Student: The target is the Smr domain-containing protein from Ignavibacteriota: MHNYIYTLDIAHPPVSSDEAEVIMQVEVRKIRNSSSLRVLKIIHGYGSGGRGGTLKTTIRNWLFENRSSFRCMIDGEQANIYNEDIQQMLRECGHNADTDLRSPNRGITIVWVK

The starting minibinder is: MDEKEEEERAERLAKIFVKLFERYPDADFDTIAEALVVKIKRKNKSHKSLIAKILKKAAKYKNKKIRSAVTKFLMKKLAA

Modelled complex:
Amino acid sequence: MHNYIYTLDIAHPPVSSDEAEVIMQVEVRKIRNSSSLRVLKIIHGYGSGGRGGTLKTTIRNWLFENRSSFRCMIDGEQANIYNEDIQQMLRECGHNADTDLRSPNRGITIVWVK
Amino acid sequence: MDEKEEEERAERLAKIFVKLFERYPDADFDTIAEALVVKIKRKNKSHKSLIAKILKKAAKYKNKKIRSAVTKFLMKKLAA
């Protein structure tokens, strides 16, 4: 029962965009220094009304700007059994029961740190 | 460069620093402070005065752990 995925919820309650950027640096560093964690699943929400949430935009922009610091980022909307990055992650890190790896979720982003 | 605007920005960022320290009570102070410094530097050129103001304002909060951590950081990063 090895769970290499850490779930970070910054949407309940929501944090400010400035807080989110600092939290991202802390959390990615924590995963990088962990002996057992390898993946960060971020719950940021997506906003109502179809505009997308400010947190979602902030997180995904931060991840893109810092993408050299991790293996890849996977938009929650792209999570399914055919996603090539998820399949490679499962091969290297092992099986994981998290349903967000198999079902799209626009309120999350999955970061394969190491 | 408005001094009032800089003080307001320092106060807002100090509150964020305190919130982050409360969120990560076991985290090393340097980890949180370094992350804040990286964020500030990414937006513009280095602003040691602003960082010092942020940390001094955070030190005045009544959280004993934060006061001790800020004092240690100031002795280490800004005095050198």

Every structure and binding effect we discuss is computed, not measured.

Say we engineer L20N into the binder, where Leu20 in helix 1 rests against the target's Val22 and Ile23. Predicted gain, loss, or no real change?

Tutor: A large loss, with no reliable complex predicted. Asparagine is shorter and polar, so it probably covers those hydrophobic side chains poorly. We keep leucine.

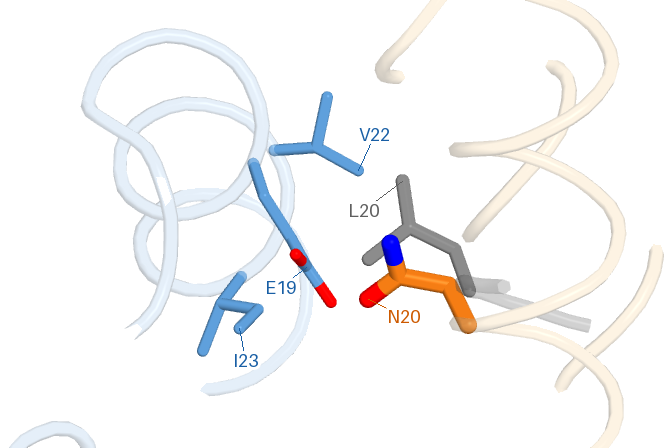
L20N near the target's Glu19, Val22 and Ile23, with the old side chain gray, the new one orange and target residues blue. The close-ups each come from a single predicted structure, whose polar contacts are dashed; the description keeps to bonds found in a majority of the models.

Student: Ile32, in binder helix 2, only grazes the target's Val22. Is I32V a downgrade from the parent sequence?

Tutor: No, a predicted upgrade, and it carries forward. Valine grazes the target's Val22 and Val26, while binder Leu20 reaches Glu19 and binder Asp28 pairs with Lys30. A smaller side chain may let the helices settle better.

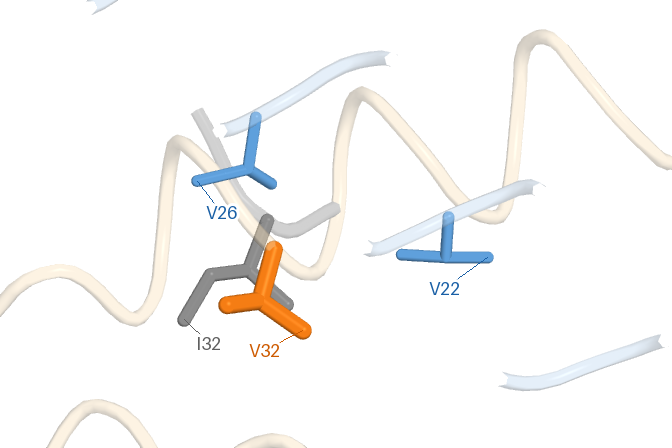
I32V beside the target's Val22 and Val26.

Student: Leu36, in helix 2, sits against the target's Val22. Is L36I bad news for binding?

Tutor: Yes, predicted binding suffers badly, and no dependable pose emerges. Isoleucine is just as greasy but branches next to the backbone, a shape that may not fit here.

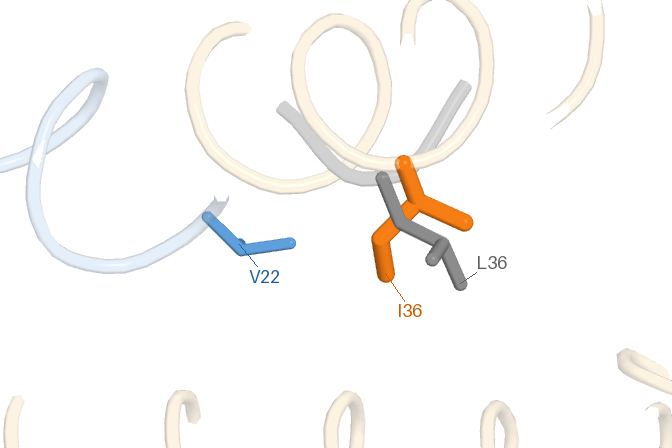
L36I beside the target's Val22.

Student: Next is R42K in helix 2, where arginine currently forms a salt bridge with the target's Glu21. Gain, loss, or no real change?

Tutor: No real change is predicted, so the parent sequence stays. Lysine pairs with the target's Glu65 instead, and binder Leu20 loses touch with Glu19. Either positive side chain seems able to find an acidic partner.

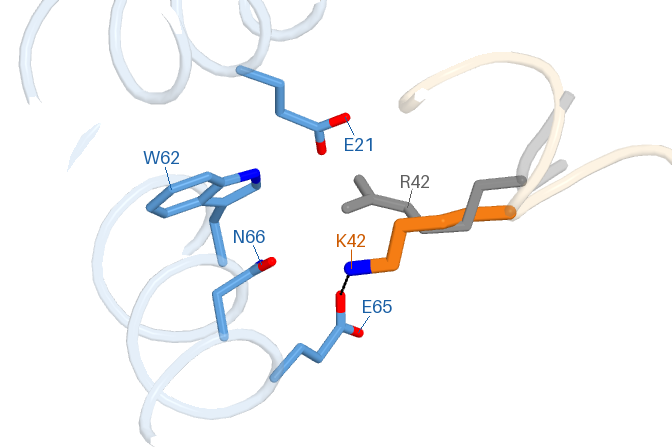
R42K among the target's Glu21, Trp62, Glu65 and Asn66.

Student: Back to Leu36 and its contact with the target's Val22. Should L36Q be considered a downgrade?

Tutor: Yes, a steep one, with no trustworthy complex predicted. Glutamine avoids the early branch, but probably places a polar amide where a nonpolar surface is needed.

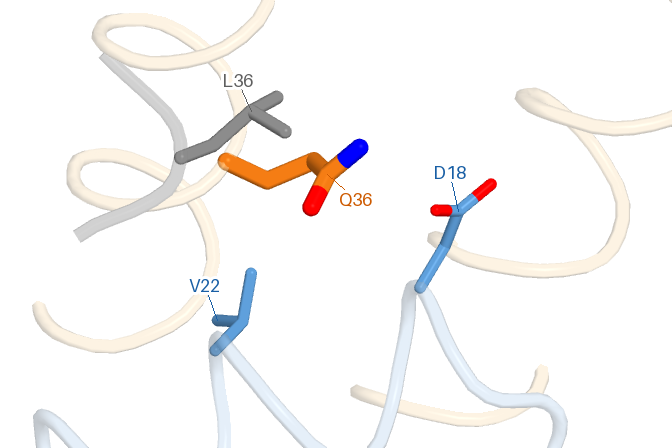
L36Q near the target's Asp18 and Val22.

Student: Leu13, in helix 1, just brushes the target's Asp18. Does L13I spell trouble?

Tutor: Yes, predicted binding falls sharply, and the binder can't be placed reliably. So faint a contact doesn't explain that. Perhaps leucine supports the binder's own fold.

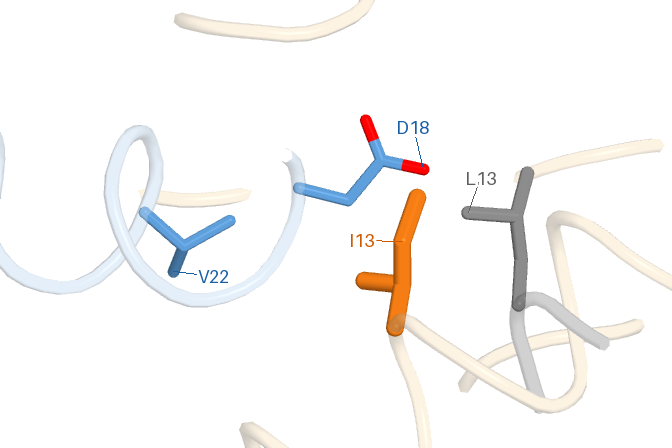
L13I near the target's Asp18 and Val22.

Student: Suppose we make A35Q in helix 2, where alanine lies against the target's Val22 and Gln25. Which way does binding move?

Tutor: Far down, in the prediction, with no convincing pose. Alanine's methyl group allows a close approach to the target helix, and glutamine probably needs more room than there is.

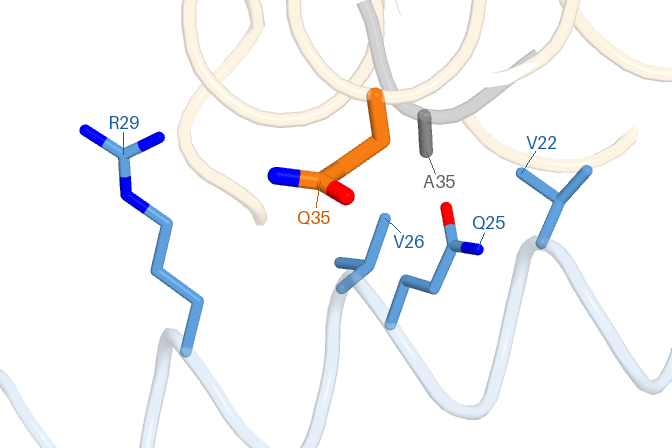
A35Q facing the target's Val22, Gln25, Val26 and Arg29.

Student: Asp28, in the binder's loop, forms a salt bridge with the target's Lys30. Is D28L a downgrade?

Tutor: No, a predicted upgrade, giving a new parent sequence. Leucine leans on Lys30, although binder Leu20 loses its Glu19 contact. Lysine has a long hydrocarbon stem, and covering it may be worth more than an exposed charge pair.

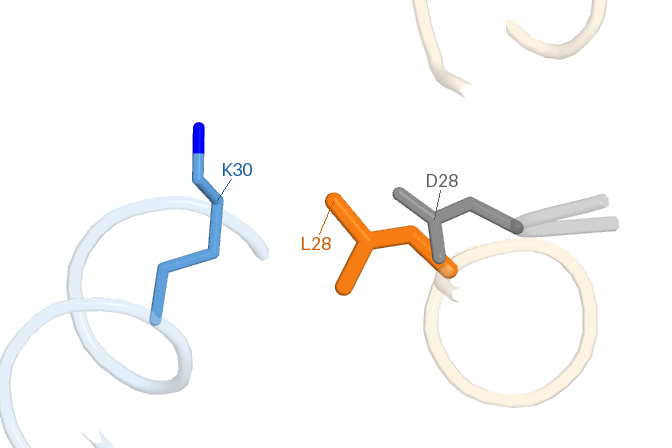
D28L beside the target's Lys30.

Student: Tyr24, also in the loop, touches the target's Val26 and Glu27 and hydrogen-bonds to that glutamate. Is Y24K bad news?

Tutor: Yes, very bad for predicted binding, and no reliable pose remains. Lysine could complement the glutamate's charge, but likely can't replace a broad ring that covers valine while positioning a hydroxyl.

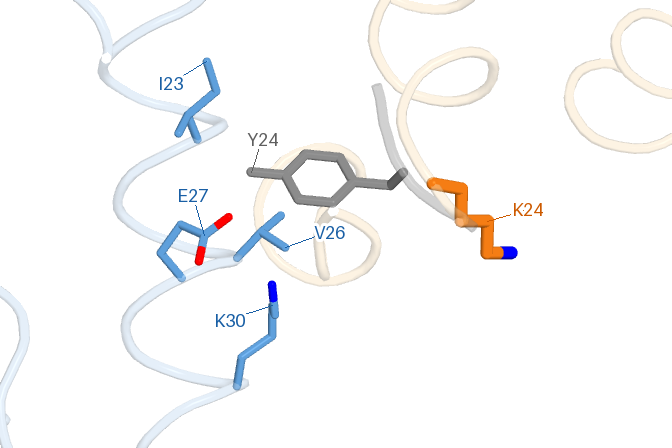
Y24K laid onto the earlier design's pose, near the target's Ile23, Val26, Glu27 and Lys30.

Student: Say we put L36M in, again replacing the leucine against the target's Val22. Gain, loss, or neither?

Tutor: Neither, by the prediction, so leucine stays. Methionine keeps the Val22 contact. Alongside isoleucine and glutamine, this suggests the position needs a hydrophobic side chain that doesn't branch next to the backbone.

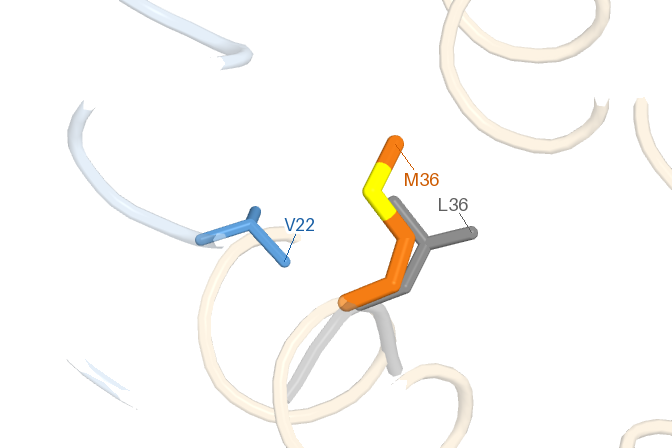
L36M beside the target's Val22.

Student: Our Leu28 now rests on the target's Lys30. Would L28H count as a downgrade?

Tutor: Yes, predicted binding is weaker. Histidine still touches Lys30, so the contacts alone don't explain it. Its rigid, more polar ring may suit the lysine stem less well.

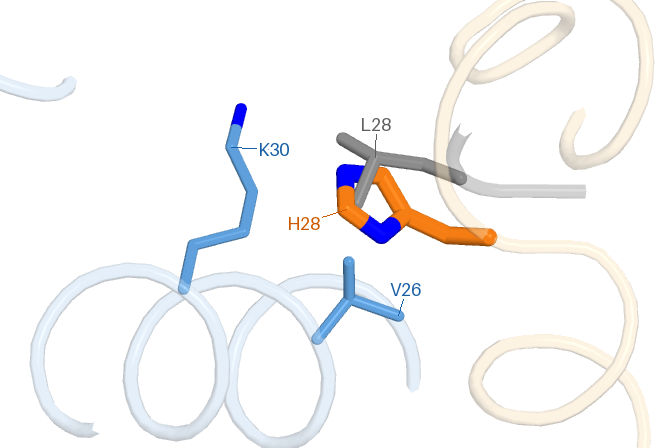
L28H near the target's Val26 and Lys30.

Student: Consider K19Y+Y24R+E34Q. Binder Lys19, in helix 1, touches the target's Glu19, Tyr24 holds Val26 and Glu27, and Glu34, in helix 2, pairs with Arg29. Bad news?

Tutor: Yes, predicted binding drops steeply, without a credible complex. Losing the tyrosine is a plausible cause, given Y24K, but these edits also remove two charges near oppositely charged target residues, so we can't assign the blame.

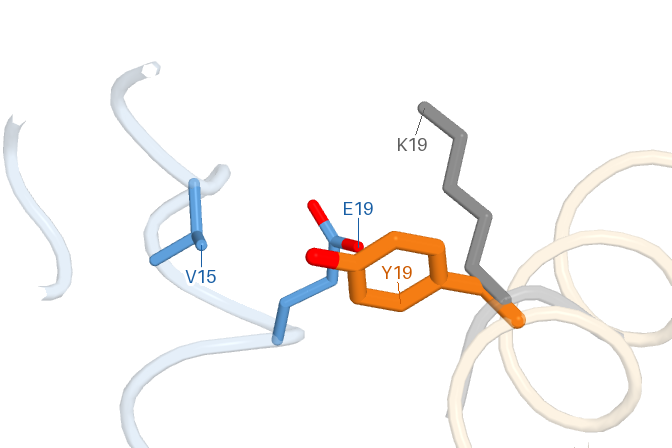
K19Y laid onto the earlier design's pose, near the target's Val15 and Glu19.

Student: Now take L20I+V32Q+K39Q. Leu20 contacts the target's Val22 and Ile23, Val32 skims Val22 and Val26, and Lys39, in helix 2, lies against Asp18 and pairs with it and Glu21. Gain, loss, or no real change?

Tutor: A large predicted loss, with no dependable placement. Reshaping one hydrophobic side chain, making another polar and removing salt bridges could each hurt, and this step can't separate them.

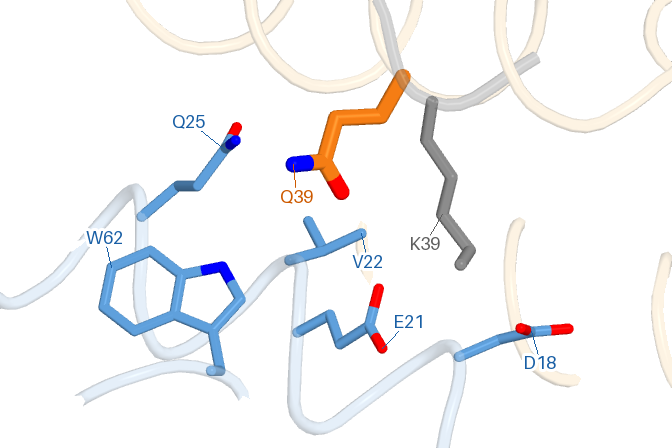
K39Q among the target's Asp18, Glu21, Val22, Gln25 and Trp62.

Student: In L28V+A35N+K43V, we replace the leucine on the target's Lys30, the alanine against Gln25, and a lysine in binder helix 2 that pairs with Asp18. Is that a downgrade?

Tutor: Yes, a severe one, with no reliable pose predicted. Crowding at position 35 would agree with A35Q, though the shorter residue at 28 or the lost charge at 43 could also contribute.

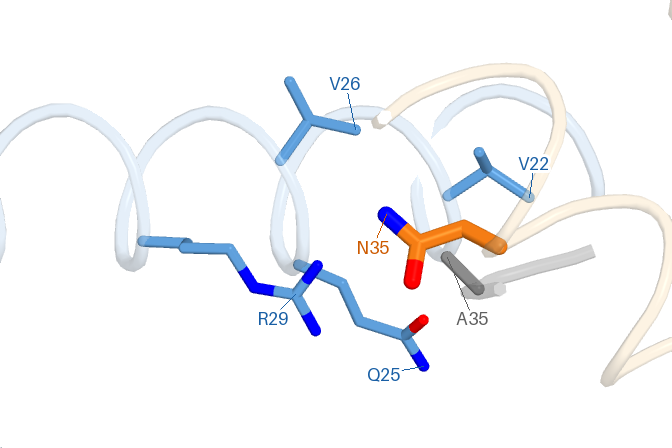
A35N facing the target's Val22, Gln25, Val26 and Arg29.

Student: Ile16, in helix 1, rests against the target's Glu19. Does I16V hurt?

Tutor: No, the predicted effect is neutral, and isoleucine stays. Valine touches the target's Asp18 and Glu19, and binder Leu20 regains Glu19. Isoleucine's extra carbon seems dispensable, and added contacts don't guarantee a better design.

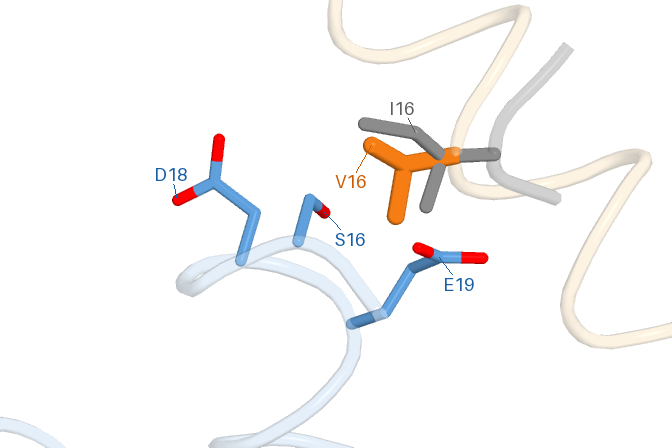
I16V near the target's Ser16, Asp18 and Glu19.

Student: Say we swap the leucine on the target's Lys30 through L28M. Up, down, or level?

Tutor: Level, in the prediction, so we keep leucine. Methionine also lies against Lys30, and binder Arg42 picks up a salt bridge with Glu65. Leucine and methionine both outperforming aspartate and histidine points to a preference for nonpolar contact.

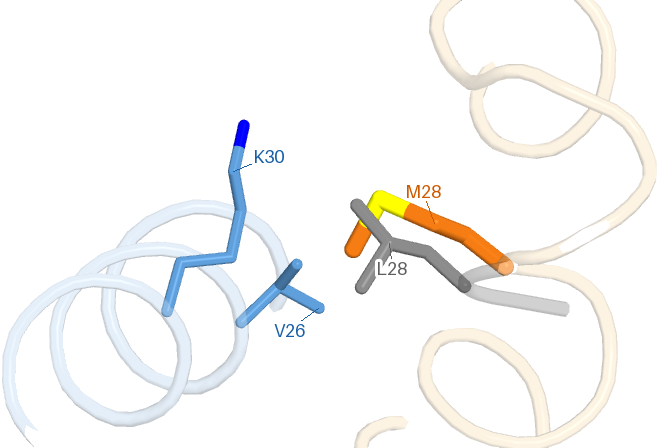
L28M near the target's Val26 and Lys30.

Student: Is L20F a downgrade, given that Leu20 sits on the target's Val22 and Ile23?

Tutor: Yes, a large predicted one, and no trustworthy pose is found. The ring is probably too bulky. Since asparagine also fares badly, this site seems to need both leucine's size and its hydrophobicity.

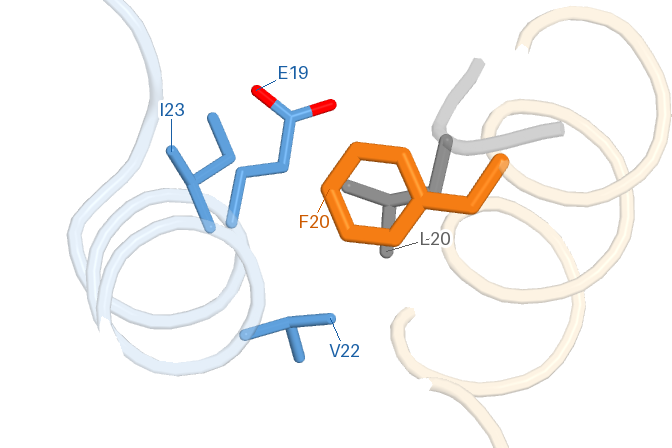
L20F near the target's Glu19, Val22 and Ile23.

Student: What about V38K+K39M+R42K, all in helix 2? In the current parent sequence's model, Val38 and Arg42 have no consistent target contact, while Lys39 touches Asp18 and pairs with it and Glu21. Bad news?

Tutor: No, good news: predicted binding rises, and all three edits carry forward. Lys38 grazes the target's Gln25, Met39 lies against Asp18 and Val22, Lys42 pairs with Glu21 and Glu65, and the binder's Lys43 gains a bridge to Glu21. Methionine may extend the hydrophobic patch while the lysines take over the charge pairing. R42K alone was neutral earlier, but no single edit can be credited here.

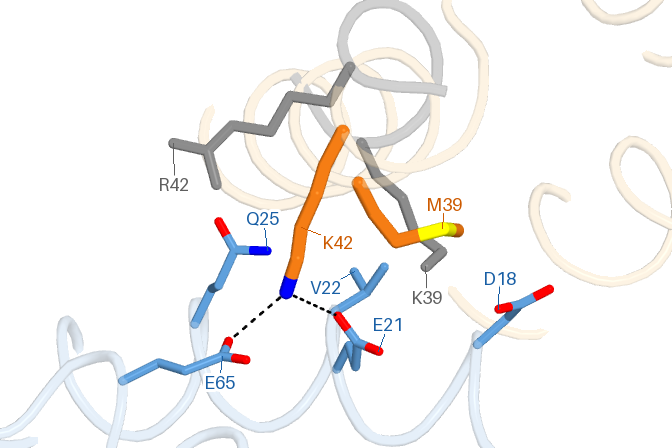
K39M and R42K among the target's Asp18, Glu21, Val22, Gln25 and Glu65.

Student: Say we engineer K19R, where the binder's lysine lies against the target's Glu19 and forms a salt bridge with it. Gain, loss, or no real change?

Tutor: A predicted gain, and we keep it. Arginine preserves both interactions. Binder Val32 now rests on the target's Val26, while Leu20 gains Glu19 and loses Ile23. Arginine's broad, flat charged group may engage the glutamate better, though the shifts nearby could matter too.

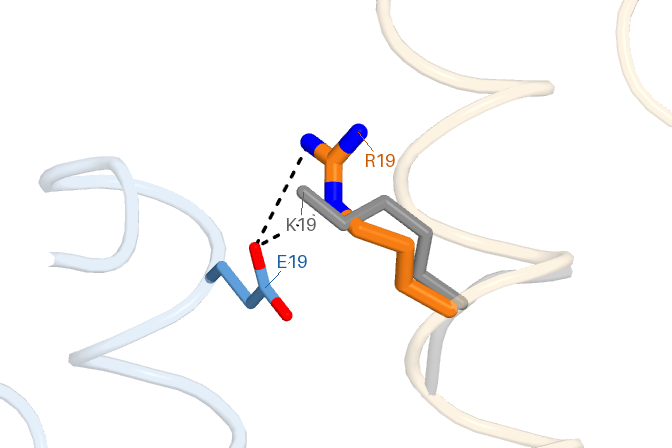
K19R beside the target's Glu19.

Student: Which design is best overall?

Tutor: The one carrying K19R+D28L+I32V+V38K+K39M+R42K. It has a confidently modelled interface and is predicted to bind far better than the start: MDEKEEEERAERLAKIFVRLFERYPDALFDTVAEALVKMIKKKNKSHKSLIAKILKKAAKYKNKKIRSAVTKFLMKKLAA

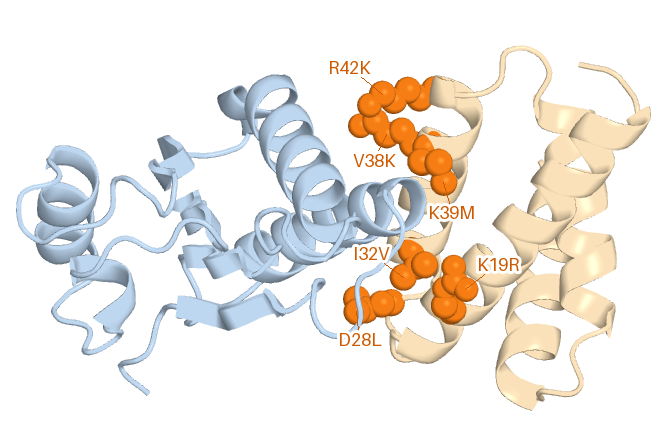
The whole final complex, with the target pale blue, the binder pale orange and side chains that differ from the start as orange spheres.

Student: So what does this target want from a binder?

Tutor: The predictions favor a close, nonpolar fit along the target helix bearing Val22 and Val26. On the binder, that means leucine at 20, leucine or methionine at 36, a small alanine at 35 and valine rather than isoleucine at 32. In the loop, they favor Tyr24 against the target's Val26 and Glu27, and leucine or methionine at 28 against Lys30.

Around that center, they favor positive side chains facing the target's acids: binder Arg19 at Glu19, Lys42 at Glu21 and Glu65, and Lys43 at Asp18 and Glu21. Binder Arg12 also pairs with Asp18, though it is never varied, and Lys38 and Met39 are supported only as part of a combination.

They argue against polar residues at binder positions 20 and 36, a bulky ring at 20, enlarging Ala35 and giving up Tyr24. Even isoleucine for leucine is strongly disfavored at 13 and 36, so shape appears to matter as much as hydrophobicity.